Engineer: The target is bis(5'-nucleosyl)-tetraphosphatase [asymmetrical] from Nitrososphaerota, possibly one domain of it: MGTEKSAGIVLFRNNLGKNEFLLLNYPQGHWDFVKGKIEQNETSHEAAIRETREETGITNIEFIDGFEESVEYDFRFKKENIHKKVIFFLAKTDRKNIKTISRT

The starting minibinder is: QKKKKKKKKAVWVEIPPVDVDKIMKKLKLSKDNEELYEQLTLMYVAYVVLRKIQPPSLAFIAEEDDDIEPLSPQKFTSKNKFLRKLLKQ

The two are predicted to dock like this:
């Protein structure tokens, strides 16, 4: 049985007095937060930062203590059973000049 | 055979309003804890949204490759006592 460990981030900003979450909208139409596999010699916080930079270019990240929320599940992929765990953190960015998109 | 690489898009989504008074009452918090109060409100909304969208992440994996078969339901674990309390009642 294989094991995958990933780190994800609930990244928010305050835009004109309103808090907004950063979400990814996938081509299939569904939504998720930024997440990805934790690499060797990398902490889960470091993975969350790296994945955020890779997906969005955002690097100004301040973690909020006290949020560490996990989801675990098993699935089968190409005849291999895999146990997956994703650890999500909460973090703030002060990035300005970001457009708000109400749909899409 | 080359699959066209479809791109996901990063989108800022406004957080829906939360019944702040209900949270304060349920957790027995006062405004003396202004910083804790703001953080707990954000954590609650973050957690609610997180739980709502995770099943679509499994569907996304299965949709991209028919060889993906869910074997168990998702298990959510929170290390935050206040979040667990809010979700129980």
């Amino acid at each position: 049985m294989g094991t995958e460990k990933s780190a994800g981030i609930v990244l928010f900003r305050n835009n004109l007095g309103k808090n907004e979450f950063l979400l990814l909208n996938y081509p299939q139409g569904h939504w998720d937060f930024v997440k990805g596999k934790i690499e060797q010699n990398e902490t889960s916080h470091e993975a969350a930062i790296r994945e955020t930079r890779e997906e969005t270019g955002i690097t100004n990240i301040e973690f909020i203590d006290g949020f560490e929320e996990s989801v675990e599940y098993d699935f089968r992929f190409k005849k291999e059973n895999i146990h997956k765990k994703v650890i999500f953190f909460l973090a703030k960015t002060d990035r300005k000049n970001i457009k708000t998109i109400s749909r899409t | 055979q080359k699959k066209k690489k479809k791109k996901k898009k990063a989108v800022w989504v406004e957080i829906p309003p939360v019944d702040v008074d209900k949270i304060m009452k349920k957790l027995k918090l006062s405004k003396d804890n202004e910083e804790l109060y703001e953080q707990l409100t954000l954590m609650y909304v973050a957690y609610v949204v997180l739980r709502k969208i995770q099943p679509p992440s499994l569907a996304f994996i299965a949709e991209e490759d028919d060889d993906i078969e869910p074997l168990s339901p998702q298990k959510f674990t929170s290390k935050n006592k206040f979040l667990r309390k809010l979700l129980k009642q």

Analyst: Every structure and binding outcome here is computed, not measured.

Engineer: The first variant has alanine in place of Ile15, valine in place of Ile53, leucine in place of Ile61 and glutamate in place of Thr77. Binder Ile15 lies against target Asn19, Glu20 and Phe21, and Ile53 against Asp32 and Phe33. Hypothetically, is binding worse or better?

Analyst: Better, in the prediction, so this becomes the baseline. Ala15 keeps the backbone hydrogen bond to target Asn19, Val53 adds target Leu23, and Leu61 reaches target Tyr73. The extra nonpolar packing may help, though no substitution is isolated.

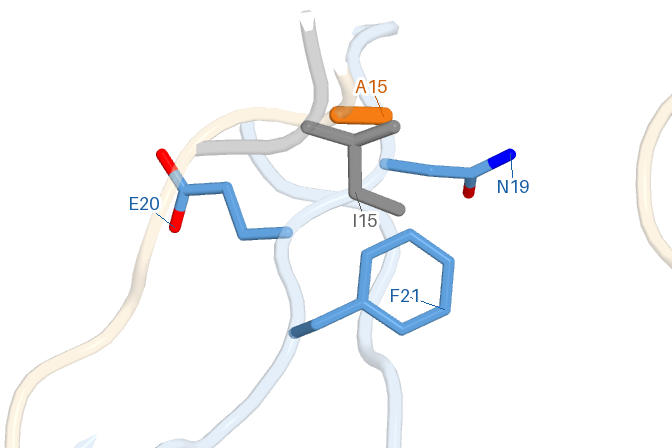
Alanine (orange) in place of binder Ile15 (gray), with target Asn19, Glu20 and Phe21 (blue). Only one of the repeated predictions is pictured each time, with dashes for its possible hydrogen bonds; the text follows the consensus of the predictions, so the two can differ.

Engineer: Take valine in place of Glu14, leucine in place of both Ala15 and Pro73, and alanine in place of Ser78. Glu14 forms a salt bridge with target Lys18, and Ser78 hydrogen-bonds to target Glu69. How would you characterise the effect?

Analyst: Very unfavourable: predicted binding suffers badly. The binder shifts, losing both interactions and the backbone bond to target Asn19, which plausibly loosens the end of its first strand.

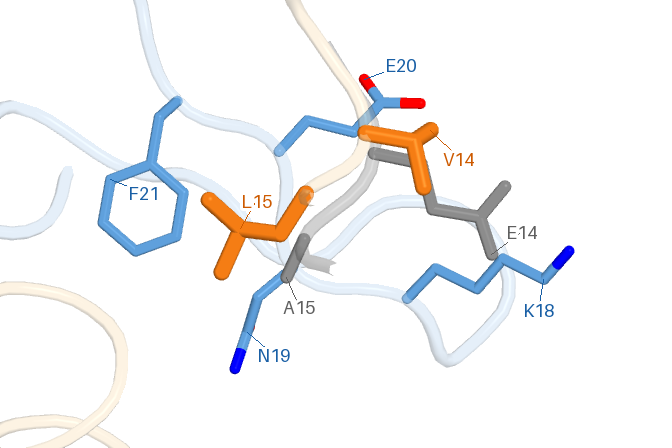
Valine and leucine at binder positions 14 and 15, with target Lys18 through Phe21.

Engineer: Is it an upgrade to put aspartate in place of Glu14, methionine in place of Ala15 and leucine in place of Pro70, which grazes target Asp74 and Phe75?

Analyst: No, a predicted downgrade. Met15 retains the backbone bond and Leu70 meets target Tyr73, but the shorter Asp14 loses target Lys18 and sits near Glu20, which may repel it.

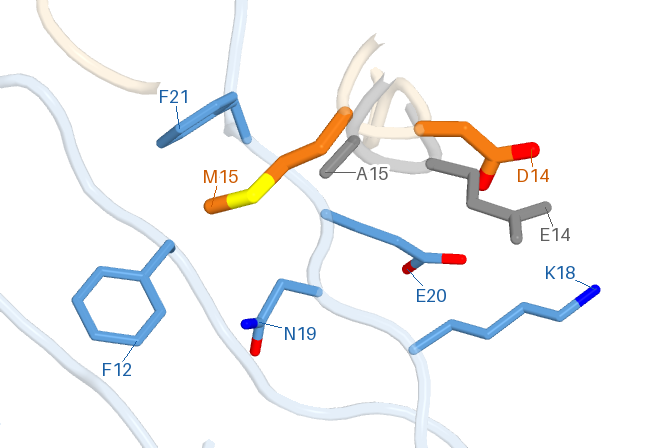
Aspartate and methionine at binder positions 14 and 15, with target Lys18 through Phe21.

Engineer: How does phenylalanine in place of both Trp12 and Ile68, with valine in place of Ser78, stack up? Trp12 nestles among target residues including Phe21, Leu22 and Thr93, while Ile68 touches Phe75 and Phe77.

Analyst: Ahead, as modelled, and it is the new baseline. Binder Phe12 keeps most of that pocket and gains backbone hydrogen bonds to target Lys99 and Ile101. The smaller ring may let the target's tail close in, outweighing the lost Ser78 bond.

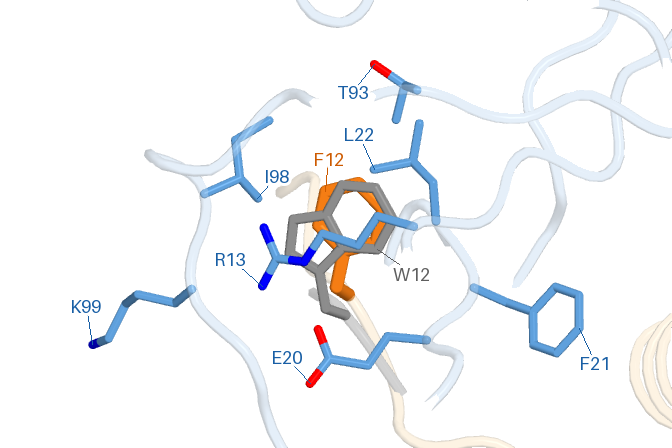
Phenylalanine in place of binder Trp12, with target Phe21, Leu22, Ile98 and Lys99.

Engineer: Try proline in place of Lys7, tryptophan in place of Phe12, glutamate in place of Leu61 and serine in place of Val78. Of these, only Phe12 has substantial contacts, in that pocket. Is stronger binding predicted?

Analyst: No, it appears weaker. Glu61 pairs with target Lys84 and Ser78 regains its bond, but the backbone bonds to target Lys99 and Ile101 vanish. That fits tryptophan obstructing the tail.

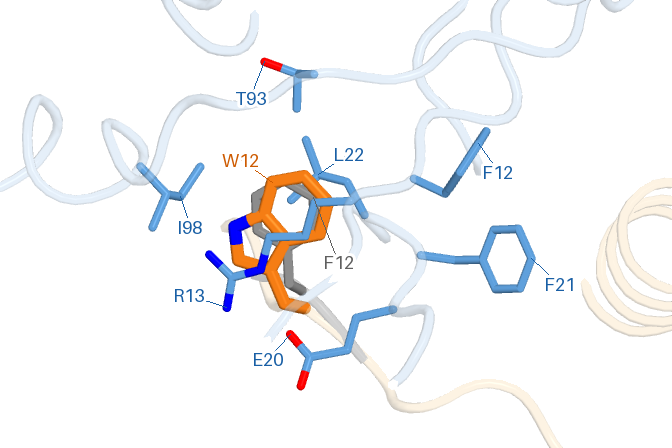
Tryptophan in place of binder Phe12, with target Phe21, Leu22, Thr93 and Ile98.

Engineer: Consider glutamate in place of both Lys8 and Gln54, and threonine in place of Glu69. Lys8 pairs with target Glu55, Gln54 skims target Lys35, and binder Glu69 bonds to the backbone of target Arg76. Would binding be worse or better?

Analyst: Predicted to be better, so all three carry forward. Glu54 bridges to target Lys35 and rests on Phe33 and Phe88, while binder Ser57 gains a hydrogen bond to target Asp32. These may offset Glu8 facing target Glu55, a like charge.

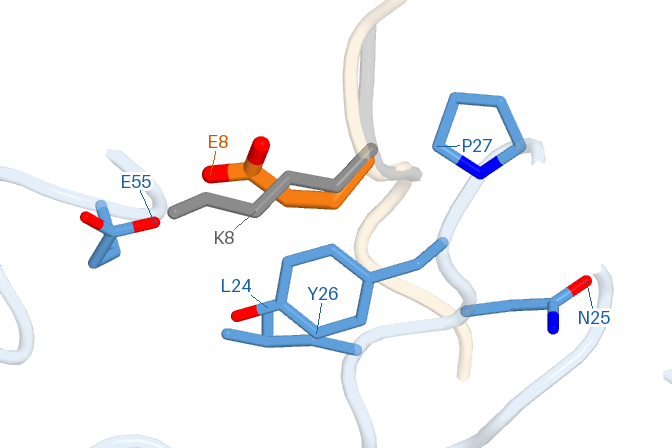
Glutamate in place of binder Lys8, with target Leu24, Tyr26 and Glu55.

Engineer: Characterise tryptophan in place of Phe12, glutamate in place of Asp67 and glutamine in place of Leu71. Phe12 holds the target's tail, Asp67 bonds to target Lys78, and Leu71 covers target Asp74 through Arg76, plus Asn81.

Analyst: Strongly unfavourable in the model. The tail's backbone bonds disappear again, Glu67 loses its bond, and Gln71 leaves target Asn81. Tryptophan is a repeat suspect, though the damage may be shared.

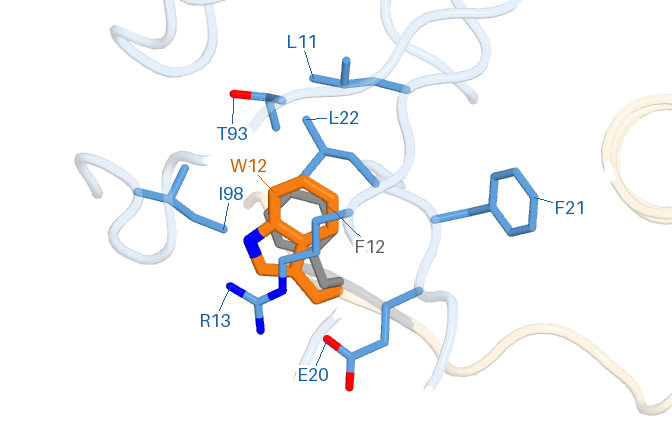
Tryptophan in place of binder Phe12, with target Leu11, Phe21, Leu22 and Ile98.

Engineer: Is glycine in place of Ala10, valine in place of Glu14, phenylalanine in place of Leu58 and methionine in place of Leu83 an upgrade? The old residues sit by target Thr56, Glu20, Tyr73 and Phe67, respectively.

Analyst: No, a large predicted downgrade. Phe58 and Met83 make no steady contact, and binder Lys9 loses its backbone bond to target Asn25. Flexible glycine may weaken that strand.

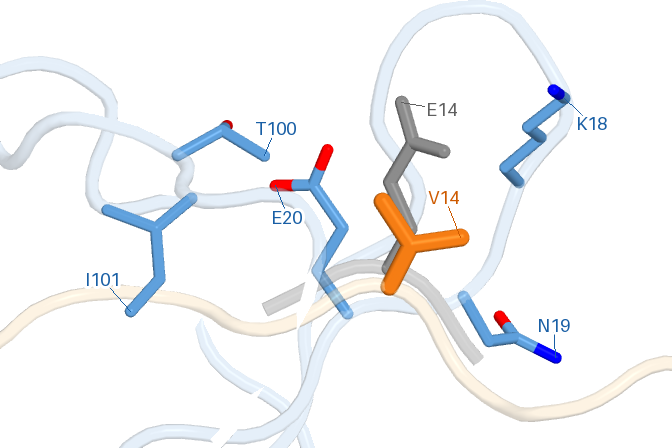
Valine in place of binder Glu14, with target Asn19, Glu20 and Thr100.

Engineer: How does tyrosine in place of Lys2, glycine in place of Lys3 and threonine in place of Glu64 compare? None of the old residues steadily touches the target.

Analyst: Ahead, by prediction, and it becomes the baseline. The new residues make no steady contact either. Binder Lys9 no longer sits near target Lys99, but the contacts don't really explain the gain.

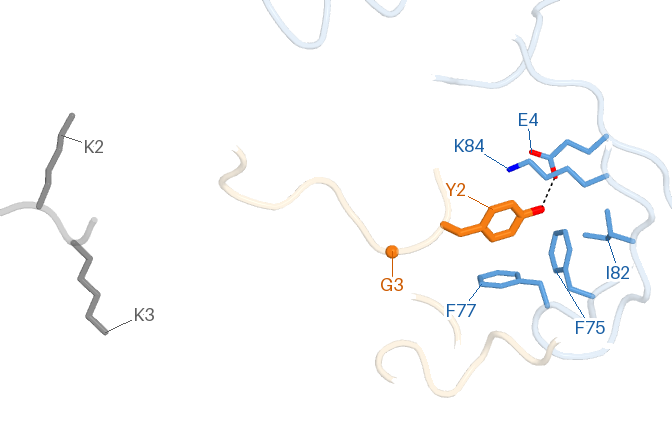
Tyrosine and glycine at binder positions 2 and 3, with the old binder overlaid on the new pose and target Phe75, Phe77 and Ile82 drawn.

Engineer: Take threonine in place of Lys9, tyrosine in place of Glu14, tryptophan in place of Tyr47 and leucine in place of Val49. These currently meet target Asn25, Glu20, Phe67 and Phe21, respectively. Is binding predicted to strengthen?

Analyst: No, it appears comparable, so the baseline stays. Thr9 keeps the backbone bond, which needs no particular side chain. Tyr14 finds target Thr100 while Trp47 leaves target Phe67, so gains and losses may cancel.

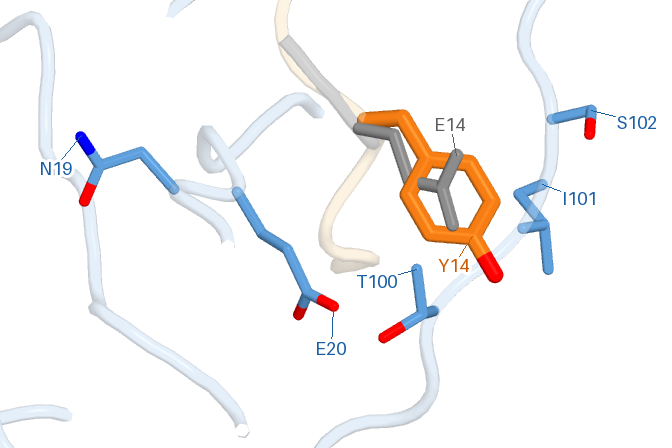
Tyrosine in place of binder Glu14, with target Glu20, Thr100 and Ile101.

Engineer: Would alanine in place of Val45, histidine in place of Tyr47 and threonine in place of Lys75 make binding worse or better? Val45 touches target Phe21, Tyr47 touches Phe67 and Glu69, and Lys75 pairs with the backbone of Glu72.

Analyst: Neither, as computed. Ala45 and Thr75 preserve those contacts. His47 hydrogen-bonds to target Glu69, perhaps compensating for the bonds binder Lys79 and Asn80 lose there.

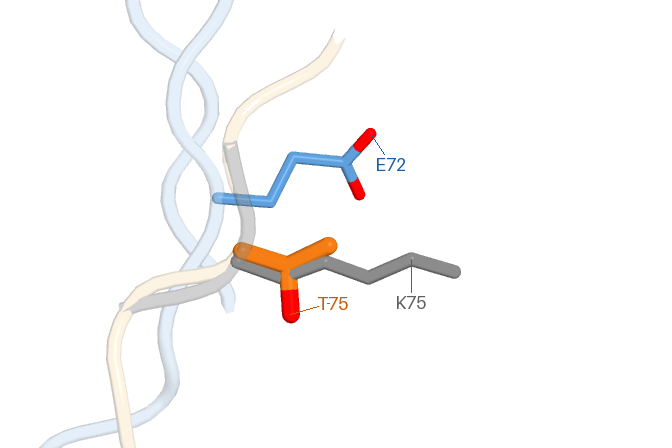
Threonine in place of binder Lys75, with target Glu72.

Engineer: Characterise phenylalanine in place of Ala46, glutamate in place of Lys52 and valine in place of Leu58. Ala46 sits against target Phe21, Phe67 and Leu90, Lys52 brushes Arg103, and Leu58 touches Tyr73.

Analyst: Predicted binding suffers greatly, despite a salt bridge from Glu52 to target Arg103. Phe46 reaches more residues, but binder Gln39, Met43 and Tyr47 all lose contacts. The ring probably props the helix away.

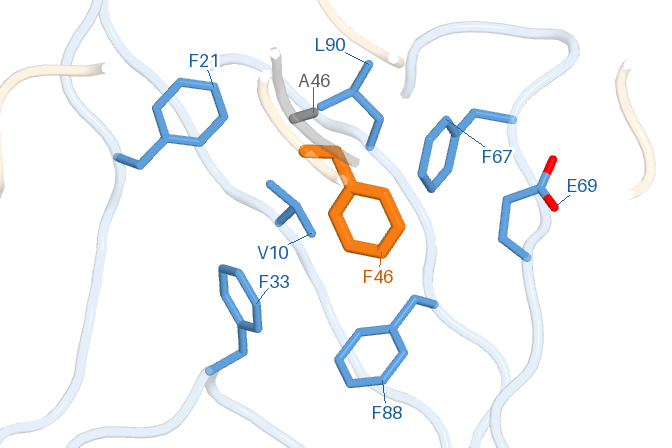
Phenylalanine in place of binder Ala46, with target Phe21, Phe33, Phe67 and Leu90.

Engineer: Is tryptophan in place of Met43, glutamate in place of Pro73, histidine in place of Lys79 and isoleucine in place of Leu83 an upgrade? Met43 and Leu83 share target Phe67, and Lys79 bonds to target Glu69.

Analyst: No, more of a predicted sidegrade. Those contacts survive, and Trp43 adds a hydrogen bond to the backbone of target Asp65. Position 43 seems to have room for bulk.

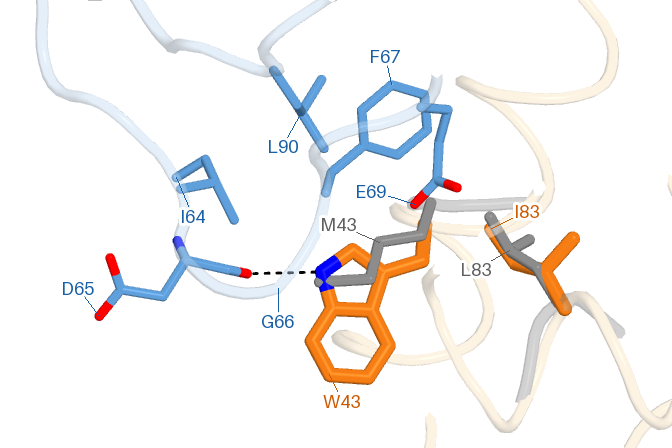
Tryptophan and isoleucine at binder positions 43 and 83, with target Asp65, Gly66 and Phe67.

Engineer: Where does tyrosine in place of both Gln1 and Leu58, with glutamine in place of both Lys9 and Leu71, stand? Gln1 is free, while the others contact target Tyr73, Asn25 and the Asp74 region, respectively.

Analyst: Roughly level in the prediction. The backbone pairing persists, Tyr58 hydrogen-bonds to target Asp74, and Gln71 to target Asn81. Glutamine therefore seems an unlikely sole cause of the earlier drop.

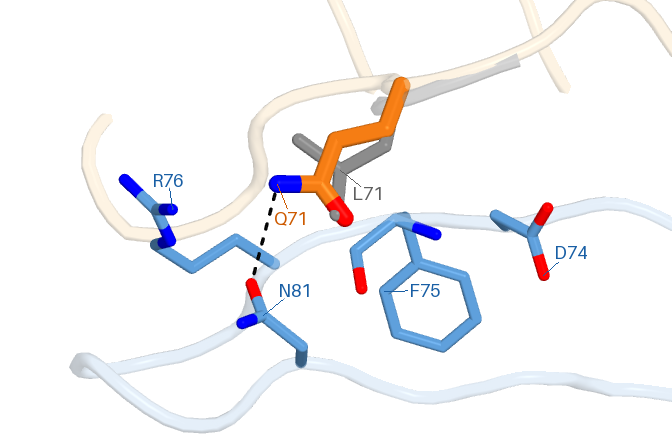
Glutamine in place of binder Leu71, with target Asp74, Phe75, Arg76 and Asn81.

Engineer: Try methionine in place of Glu14, valine in place of Ala15, arginine in place of Glu54 and asparagine in place of Gln74. These sit by target Glu20, Asn19, Lys35 and Tyr73, respectively. Is stronger binding predicted?

Analyst: No, it appears much weaker. Arg54 pairs with target Asp32 but faces the positive Lys35, Val15 loses the bond to target Asn19, and Asn74 leaves target Tyr73. Any of these could contribute.

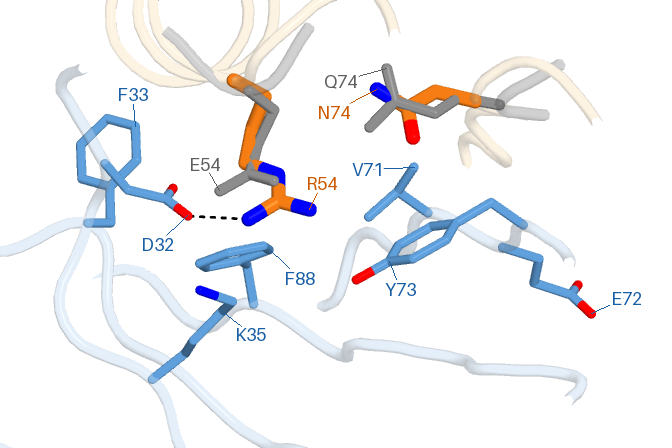
Arginine and asparagine at binder positions 54 and 74, with target Asp32, Lys35 and Tyr73.

Engineer: Consider glutamate in place of Leu50, phenylalanine in place of Thr69, alanine in place of Glu77 and histidine in place of Lys79. Leu50 rests on target Phe33 and Phe88, and the others make backbone bonds. Would binding be worse or better?

Analyst: Far worse, by prediction, with no reliable placement of the binder. Burying a charge against two aromatic rings is the likeliest cost, though that is an inference.

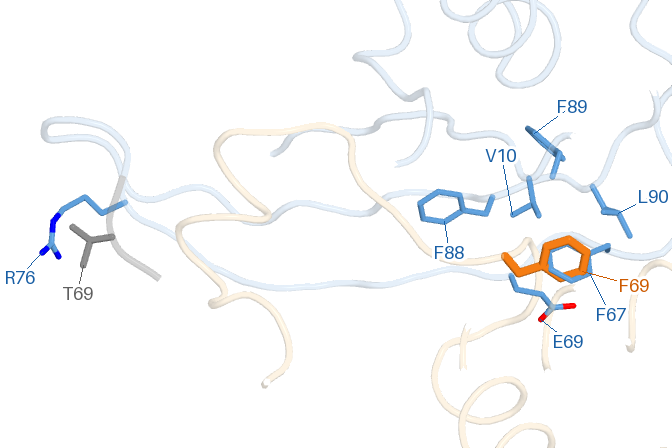
Phenylalanine in place of binder Thr69, overlaid on the earlier pose, with target Arg76 and Phe88 drawn.

Engineer: Characterise valine in place of Ala46, tryptophan in place of Tyr47 and leucine in place of Phe76. The first two lie on target Phe67, and Phe76 on target Val71.

Analyst: Severely unfavourable as modelled, and the binding arrangement is uncertain. Trp47 was tolerated before, so suspicion falls on crowding at position 46 or losing the ring at 76.

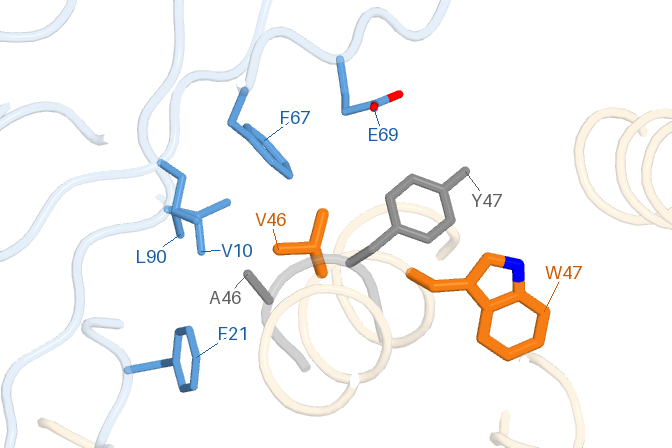
Valine and tryptophan at binder positions 46 and 47, with target Phe21, Phe67, Glu69 and Leu90.

Engineer: Is glutamine in place of Leu42, aspartate in place of Met43 and glutamate in place of Leu71 an upgrade? Leu42 touches target Phe12 and Leu90, Met43 touches Gly66 and Phe67, and Leu71 lies along Arg76.

Analyst: No, a steep predicted downgrade. Glu71 bridges to target Arg76, but the helix loses contacts with target Phe21, Ile64, Gly66 and Leu90. Polar side chains probably suit this oily surface poorly.

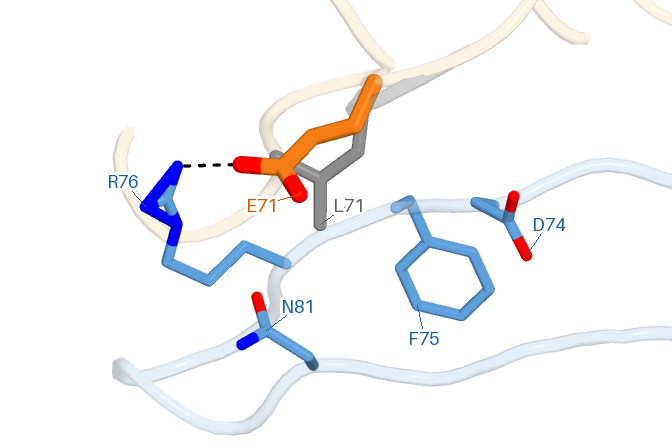
Glutamate in place of binder Leu71, with target Asp74, Phe75, Arg76 and Asn81.

Engineer: Which design is best overall?

Analyst: The variant that introduced Tyr2, Gly3 and Thr64, with a confidently modelled interface and far better predicted binding than the start: QYGKKKKEKAVFVEAPPVDVDKIMKKLKLSKDNEELYEQLTLMYVAYVVLRKVEPPSLAFLAETDDDFTPLSPQKFEVKNKFLRKLLKQ

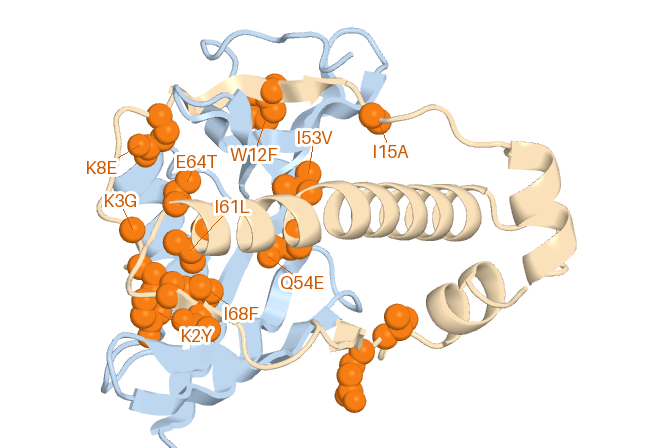
The final complex, with the target pale blue, the binder pale orange and changed side chains as orange spheres.

Engineer: What does this target want from a binder?

Analyst: The predictions favour backbone pairing on two fronts: binder residues 9 to 15 along target Asn19 to Asn25, and residues 67 to 77 along target Ser70 to Lys78. They prefer phenylalanine over tryptophan at binder position 12, and alanine at 15.

Between these, they favour a helix with nonpolar residues at 42, 43, 49, 50 and 53, covering the target's Phe21, Phe33, Phe67 and Phe88 surface, with a small alanine at 46 and glutamate at 54 beside target Lys35. Binder positions 9, 47 and 75 appear tolerant.

They disfavour bulk at 46, charge on the helix's buried face, and trading packing or backbone bonds for a salt bridge. Since the substitutions came in groups, each preference remains an inference.